The site on this target, an ABM domain-containing protein from Mycobacteroides, poses a mixed chemical problem. An exposed strand edge offers backbone hydrogen bonds, the helices beside it present hydrophobic side chains, and charged groups border both. A binder has to cover the greasy surface while giving the polar groups suitable partners.

Target sequence: MLNPDSVLAPVPPAAPPPRPSSTLVYVTGEVTAKLGAEETVWGQLNVLLERTRYDRGNLRYEIFRDAGDPGHFLVHQTWKTPQHLHRHLRSEPVARCIGAIRAAAQVPLALTVCDVQRAHTKPAPTGKRP

Starting binder, a 65-residue minibinder: GEVEEEIIYNGFPFKIKFEVVPDDDDDEYTAIIEFKGDGVTLEVYSKNAEILRLILFDIMRLLAQ

Predicted complex (target, then binder):
């Protein structure tokens, strides 16, 4: 028999799981352009950078060009929540740029995504013990 | 363990390998997807399966355009 006044602690409904919105997301990408397509890939990465400045929840978007290999690029991103990254990835400008990069890049393209429970923009632990 | 599956998404074939990596506190999910014939390596490290699913389908959608 359940009585709110006589129960030391009412049995609450099951707590909802922690919302993904409280988890930072760290993303890295690595792209090597096909021979002769180096500026095409770099240009598309710059379009992504400029567009992403206006995306809600983007905390950092950095692109890097390898000084020793001008066709090799890295991308580092930090997002406030997985939902912000999800919305970004669903946007038409991103789809257009990714399509162009994919057509101009050597395979495989590498992308790493980590959720982070702390407010730090550390690189994904890609060498972390399996 | 490790589970490998081939699927067709929007008419494009993908090969998806799921791995559960034990952690001292929690399991961590890893998914590796490969667009058959073109290759994209996606690694998602998350203790939240919903995050893994969201990002996996986003990437497949982007590749299947």
């Amino acid at each position: 028999m359940l009585n709110p006044d006589s129960v030391l602690a009412p049995v609450p409904p099951a707590a909802p799981p922690p919302r993904p919105s409280s988890t930072l997301v760290y993303v890295t990408g690595e792209v090597t352009a096909k021979l002769g397509a180096e500026e095409t890939v770099w240009g598309q990465l710059n379009v992504l950078l400029e567009r992403t400045r206006y995306d809600r929840g983007n905390l950092r978007y950095e692109i890097f060009r390898d000084a020793g290999d001008p066709g090799h690029f890295l991308v580092h991103q930090t997002w406030k929540t997985p939902q912000h990254l999800h919305r970004h990835l669903r946007s038409e400008p991103v789809a257009r740029c990714i399509g162009a990069i994919r057509a101009a890049a050597q395979v495989p393209l590498a992308l790493t995504v980590c959720d982070v429970q702390r407010a730090h923009t550390k690189p994904a632990p890609t060498g972390k013990r399996p | 363990g490790e589970v490998e599956e081939e699927i067709i998404y929007n008419g494009f074939p993908f090969k998806i390998k799921f791995e559960v990596v034990p952690d001292d506190d929690d399991d961590e999910y890893t998914a590796i997807i490969e667009f058959k014939g073109d290759g994209v390596t996606l690694e998602v490290y998350s203790k939240n399966a919903e995050i893994l699913r969201l990002i996996l389908f986003d990437i497949m959608r982007l590749l299947a355009q």

Every structure and binding effect described here is computed, and none is measured. At the outset, the binder's fourth strand pairs with the target strand from Leu109 to Asp115, and its helix lies along the target's Pro82, His86 and Leu89. Each candidate is made from the parent sequence, the best design so far.

## Candidate 1

The S46R, K47S, E50D, I59E variant is predicted to bind far less tightly than the parent sequence, with no reliable placement on the target. Binder Ser46 had hydrogen-bonded to target Asp115, and binder Ile59 had rested against target Leu89 and Leu111, an awkward setting for a carboxylate. Either loss could matter, while positions 47 and 50 had little contact to lose.

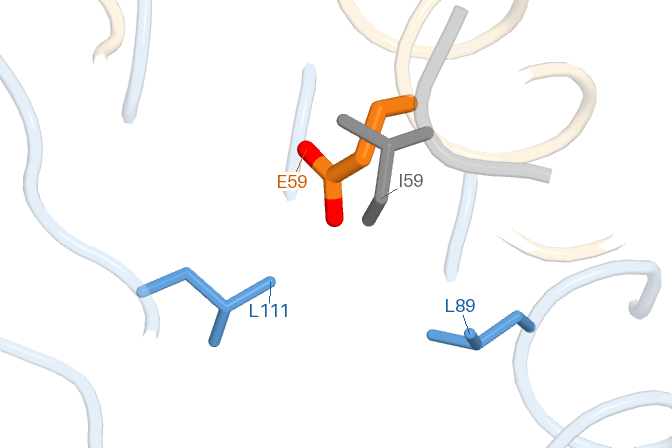
I59E, overlaid on the earlier pose beside target Leu89 and Leu111, with the old side chain gray, the new one orange and target residues blue. Each close-up shows one of several predicted models, with close polar atoms joined by dashes; only those that persist from model to model count as bonds in the text.

## Candidate 2

The binder with E43T, D58G, I59V and R61T is predicted to outbind the parent sequence by a wide margin. Binder Thr61 packs against target Arg90, where arginine had brought a like charge. Threonine suits a strand, and binder Thr43 keeps the backbone bonds to target Leu111 and Val113. Binder Gly58 gives up a hydrogen bond to target His86, and binder Val59 retains target Leu89 but loses Leu111. The pose shifts, adding contacts with target Pro4 and Leu8. Relieved repulsion may help, though no change is isolated. All four carry forward.

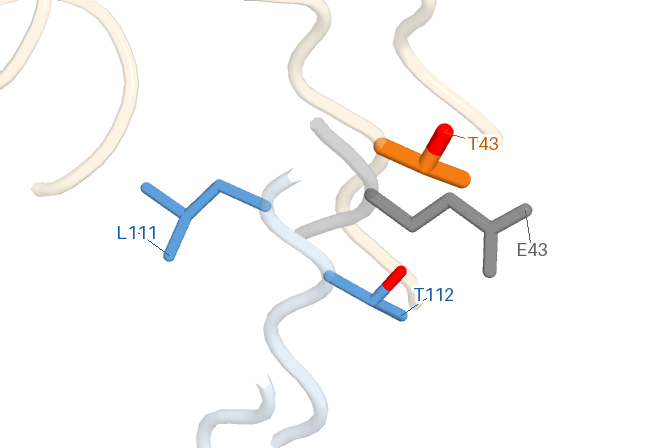
E43T beside target Leu111 and Thr112.

## Candidate 3

Together, I7E, F18W, D25M and I51L sharply weaken predicted binding. Binder Glu7 only grazes target Leu8, which isoleucine had packed against. Binder Trp18 trades target Pro4, Val7 and Leu8 for Pro12, binder Leu51 loses target Thr23, and binder Met25 makes no lasting contact. The pose moves and binder Tyr45 loses its backbone bond to target Asp115, suggesting frayed strand pairing. The parent sequence stays.

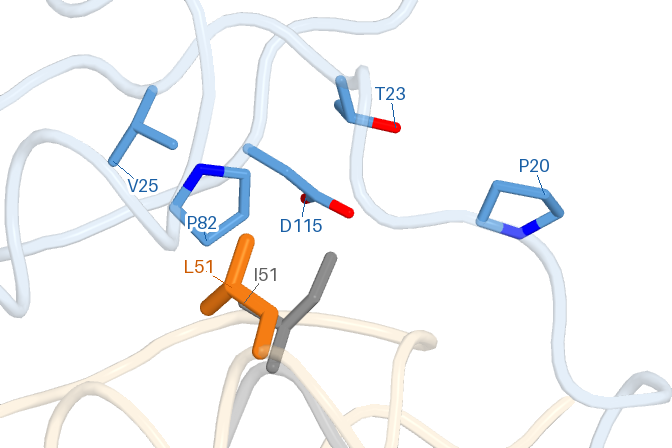
I51L among target Thr23, Pro82 and Asp115.

## Candidate 4

Introduced into the parent sequence, R53A produces a loss in predicted binding. Binder Arg53 had hydrogen-bonded to the backbone of target Ser6 and Ala9, which alanine's methyl group cannot do. Other contacts with target Pro4 and Val7 also vanish, so the arginine probably helps hold the target's N-terminal segment in this pose.

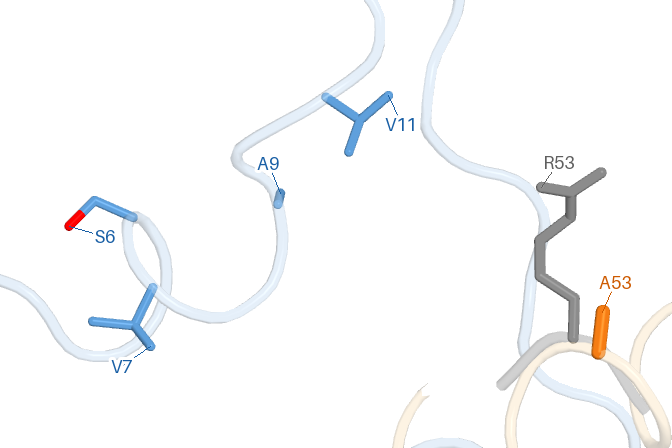
R53A near target Ser6, Val7 and Ala9.

## Candidate 5

Consider T41F, R53Y, T61Y and Q65V, which together greatly worsen predicted binding. Binder Phe41 keeps the strand bonds and binder Tyr61 still meets target Arg90. However, binder Tyr53 loses arginine's hydrogen bonds, binder Val65 leaves target Ala95, and the pose shifts. The loss at 53 echoes R53A but need not explain the whole decline.

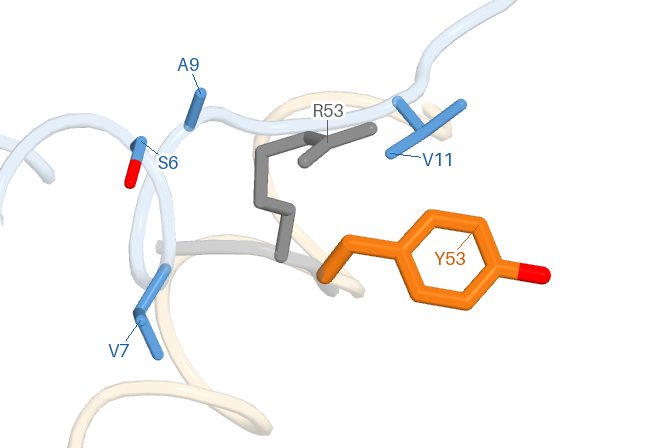
R53Y near target Ser6, Val7 and Ala9.

## Candidate 6

The S46R variant is predicted to bind far less tightly than the parent sequence, and no dependable pose emerges. Arginine might seem a natural partner for target Asp115, but the binder's serine already hydrogen-bonds to it, and a long side chain may not fit. This change alone could account for the first candidate's outcome.

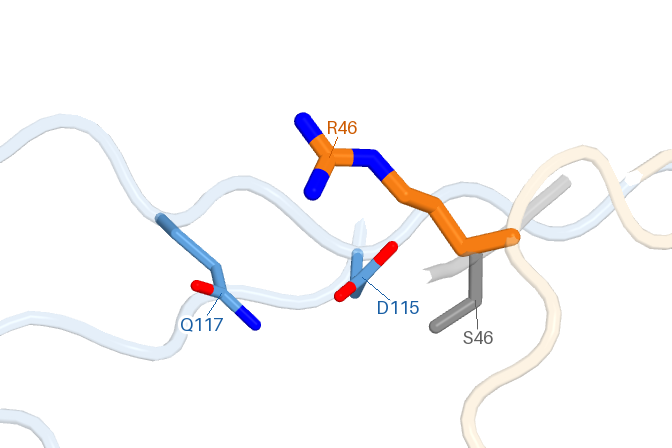
S46R beside target Asp115 and Gln117.

## Candidate 7

The binder with S46M falls far short of the parent sequence in predicted binding, again without a trustworthy pose. Methionine is uncharged, so arginine's charge is unlikely to be the whole problem. Both replacements add bulk and remove the hydroxyl that serves target Asp115.

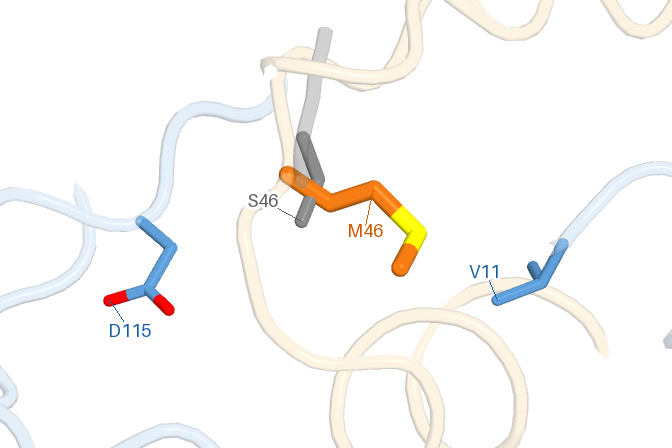
S46M near target Val11 and Asp115.

## Candidate 8

As a set, I33H, T41I, L42I and Q65M strongly weaken predicted binding. Binder Ile41 adds target Pro108, binder Ile42 keeps target Leu111, and binder Met65 spreads across target Arg90, Ser91, Glu92 and Ala95. The pose shifts and contacts with target Pro4 and Leu8 are lost, but the local contacts do not explain so large a drop. Binder His33, away from the interface, might disturb the fold.

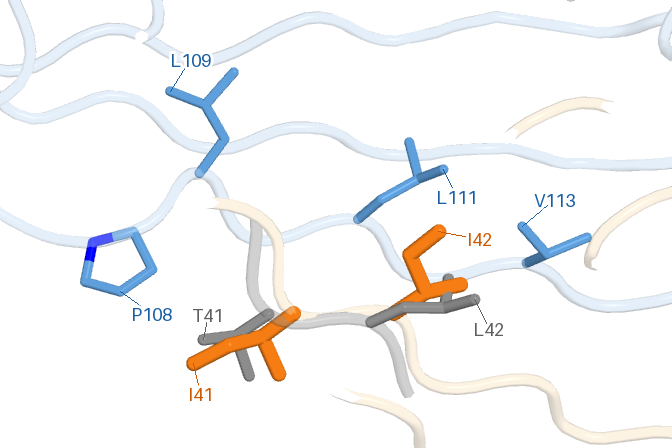
T41I and L42I along target Pro108, Leu109, Leu111 and Val113.

## Candidate 9

Introduced into the parent sequence, Y9L, A49F, R53I and L62V produce a large predicted loss. Binder Val62 keeps target Leu89, Ala95 and Ile98 and gains a backbone bond to target Arg102, but no longer reaches Val94. Binder Ile53 loses arginine's hydrogen bonds, binder Phe49 finds target Pro12, and binder Leu9 stays off the target. The pose shifts, and shorter reach at 53 and 62 may contribute.

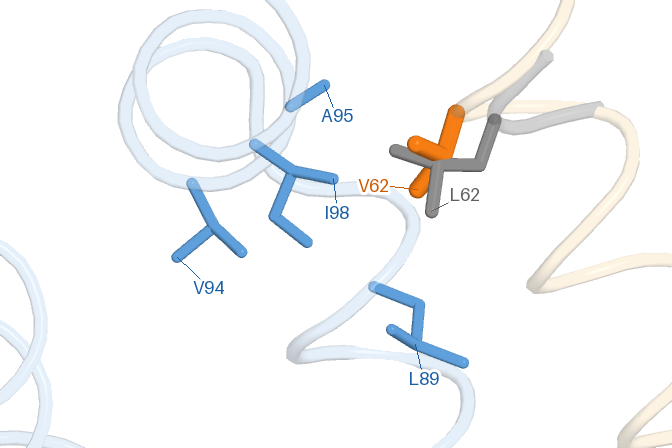
L62V among target Leu89, Val94, Ala95 and Ile98.

## Candidate 10

Consider I7M, D26E, L42V and Y45W, which leave predicted binding far worse and the pose unresolved. Binder Leu42 had packed on target Leu111, and binder Tyr45 on target Thr112 and Cys114. Shrinking one and enlarging the other may upset the paired strands. Binder Ile7 had contacted target Leu8, while position 26 had no steady partner.

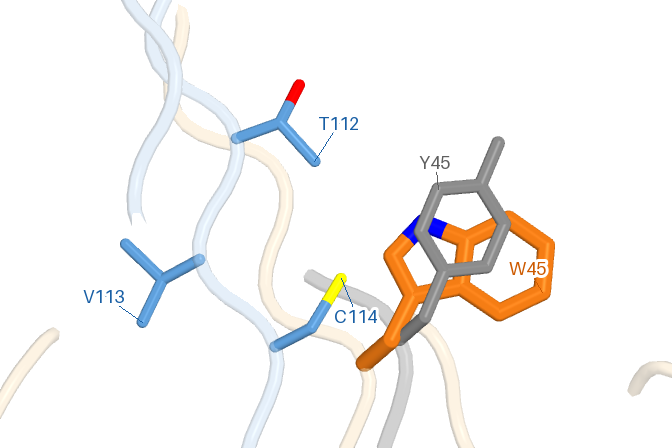
Y45W beside target Thr112, Val113 and Cys114.

## Candidate 11

The D26N, S46P, L54R, T61R variant is predicted to bind far less tightly than the parent sequence, with no credible pose. Proline at binder position 46 lacks both the hydroxyl and a backbone NH. Binder Arg54 puts charge where leucine had packed on target Pro82, Gln83 and His86, and binder Arg61 restores a like charge near target Arg90. Any of these could contribute.

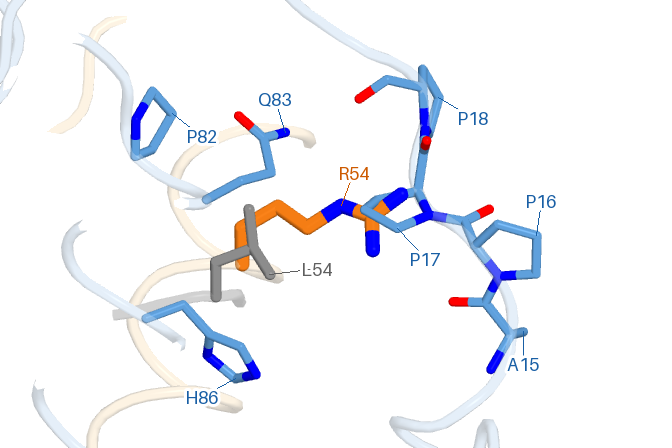
L54R, overlaid on the earlier pose near target Pro82, Gln83 and His86.

## Candidate 12

The binder with I7Y, L42H, K47R and L54F is predicted to underperform the parent sequence badly, and its placement is uncertain. Binder His42 brings a polar ring to the position facing target Leu111, and binder Phe54 may be too bulky against target Pro82 and His86. These remain guesses, since the effects at 7 and 47 cannot be separated out.

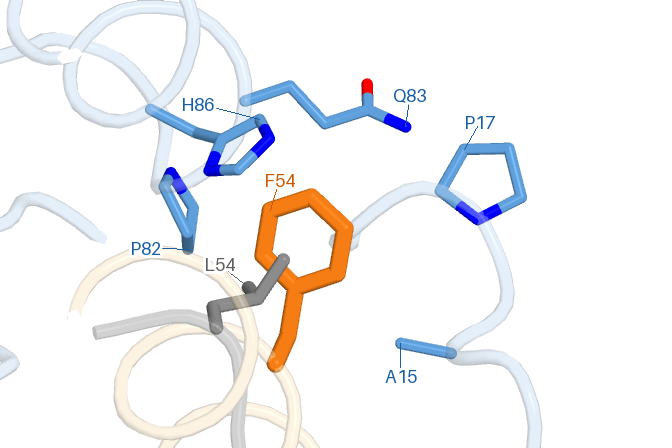
L54F near target Pro82, Gln83 and His86.

## Candidate 13

Together, D38E, V40F, F57E and L62M improve predicted binding. Binder Glu38 keeps the salt bridge to target Arg102, and the larger binder Phe40 covers target Leu111 as well as Leu109. Binder Glu57 hydrogen-bonds to target His86, where phenylalanine had made only glancing contacts elsewhere. Binder Met62 preserves leucine's hydrophobic partners. The added packing and polar pairing plausibly outweigh the hydrogen bonds lost at binder Glu38, Arg53 and Leu54. All four changes join the parent sequence.

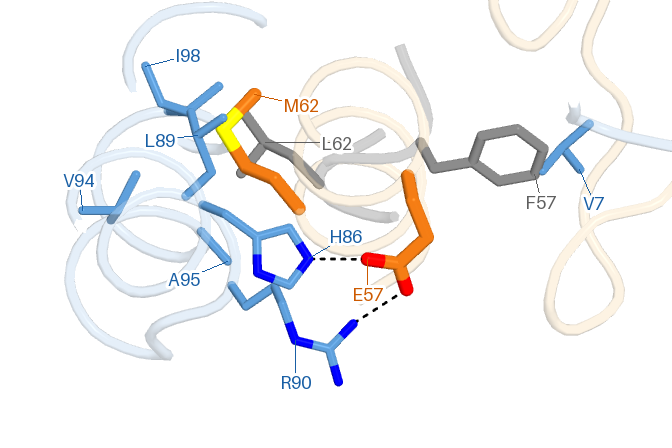
L62M and F57E near target His86, Leu89, Val94, Ala95 and Ile98.

## Candidate 14

Introduced into the parent sequence, I7L, A49Y, R53N and G58L produce a steep loss in predicted binding and no settled pose. All four binder positions had little or no target contact, so lost contacts explain little. Binder Gly58 lies close to target His86, Leu89 and Arg90, where leucine may prop the helices apart.

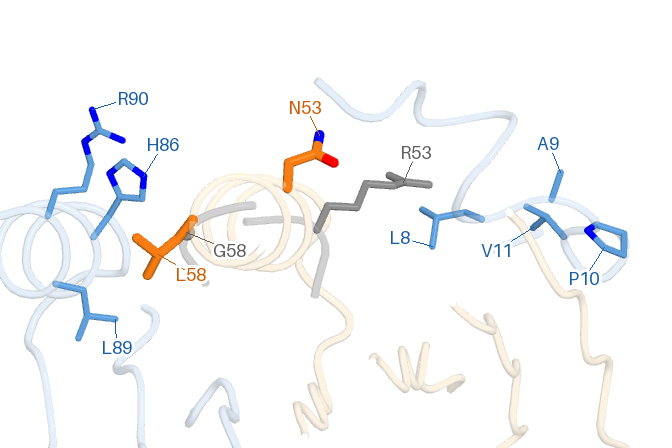
G58L and R53N near target Ala9, Val11, His86, Leu89 and Arg90.

## Candidate 15

Consider Y45K, S46L, R53P and I55V, which worsen predicted binding. Binder Lys45 keeps the backbone pairing but loses target Thr112, and binder Val55 loses target Leu85. Binder Pro53 makes no contact and may strain the helix. Binder Leu46 packs on target Asp115 without a hydrogen bond. In the shifted pose, binder Lys47 and Asn48 gain backbone bonds to that aspartate, perhaps partly compensating, but the salt bridge to target Arg102 breaks.

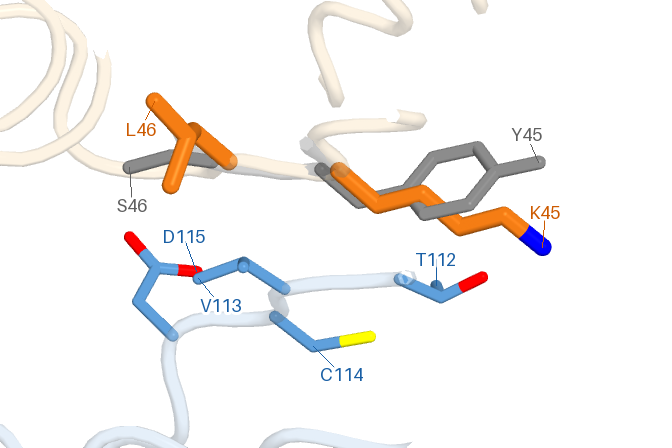
Y45K and S46L along target Thr112, Val113, Cys114 and Asp115.

## Candidate 16

The E38I, L56E, M62N, L63M variant is predicted to bind far less tightly than the parent sequence, and no reliable pose results. Binder Ile38 cannot form the salt bridge to target Arg102, and binder Asn62 offers a polar amide to the greasy patch that methionine had covered. Both are plausible causes, although the changes at 56 and 63 may also matter.

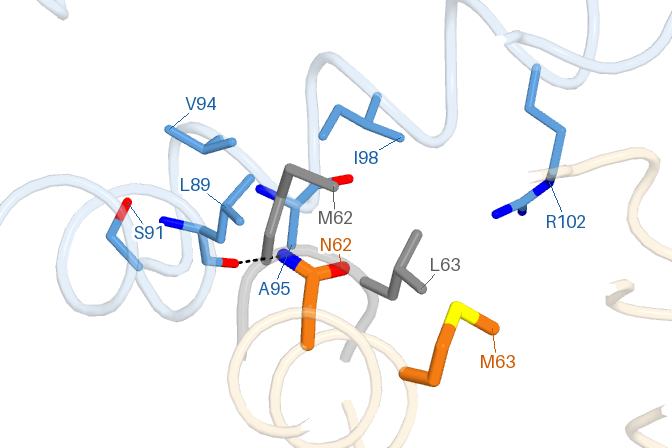
M62N and L63M near target Leu89, Val94, Ala95, Ile98 and Arg102.

## Candidate 17

The binder with F18Q is predicted to outbind the parent sequence. Binder Phe18 had packed on target Leu8, whereas glutamine has no lasting target contact. Elsewhere, binder Ile55 gains packing on target Leu89. The helix may seat better once the peripheral contact is released, though the contacts do not establish this. The change is kept.

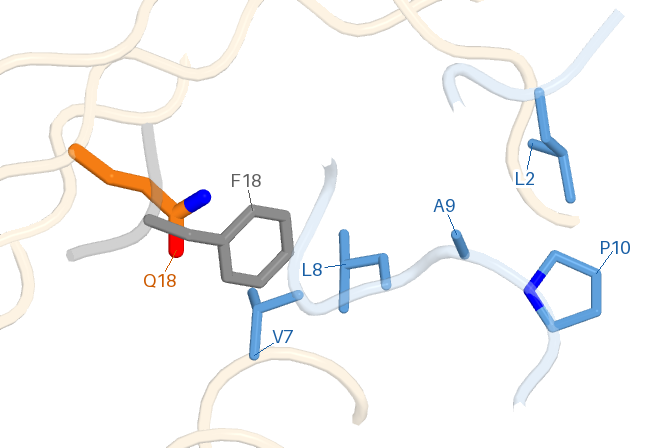
F18Q near target Leu2, Val7, Leu8 and Ala9.

## The resulting design

Candidate 17 is the best overall, predicted to bind far better than the start and with a confidently modelled interface. It carries F18Q, D38E, V40F, E43T, F57E, D58G, I59V, R61T and L62M.

Final sequence: GEVEEEIIYNGFPFKIKQEVVPDDDDDEYTAIIEFKGEGFTLTVYSKNAEILRLILEGVMTMLAQ

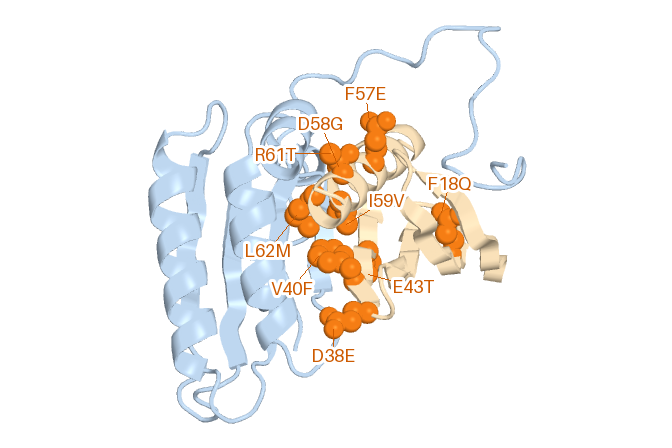
The final complex, with the target pale blue, the binder pale orange and side chains that differ from the start as orange spheres.

## What the target wants

The predictions favor a strand whose positions 41, 43 and 45 pair with the target backbone from Leu109 to Asp115. Hydrophobic binder Phe40 and Leu42 cover target Leu109 and Leu111, and binder Tyr45 lies over target Thr112 and Cys114. The clearest side-chain preference is a small hydroxyl at binder position 46, facing target Asp115.

On the helix, they favor aliphatic binder residues at 51, 54 and 55 against target Pro82, Leu85, His86 and Leu89, and a long hydrophobic one at 62 reaching target Val94, Ala95 and Ile98. The best design also has a hydrogen-bond acceptor at 57 for target His86, glycine at 58 and a neutral residue at 61 beside target Arg90, though these arrived in groups. Arginine at 53 is favored over alanine, and glutamine at 18 over phenylalanine.

The predictions argue against bulk at binder position 46. More tentatively, they disfavor bulk at 58, polar groups at 42, 59 and 62, and positive charge facing target Arg90.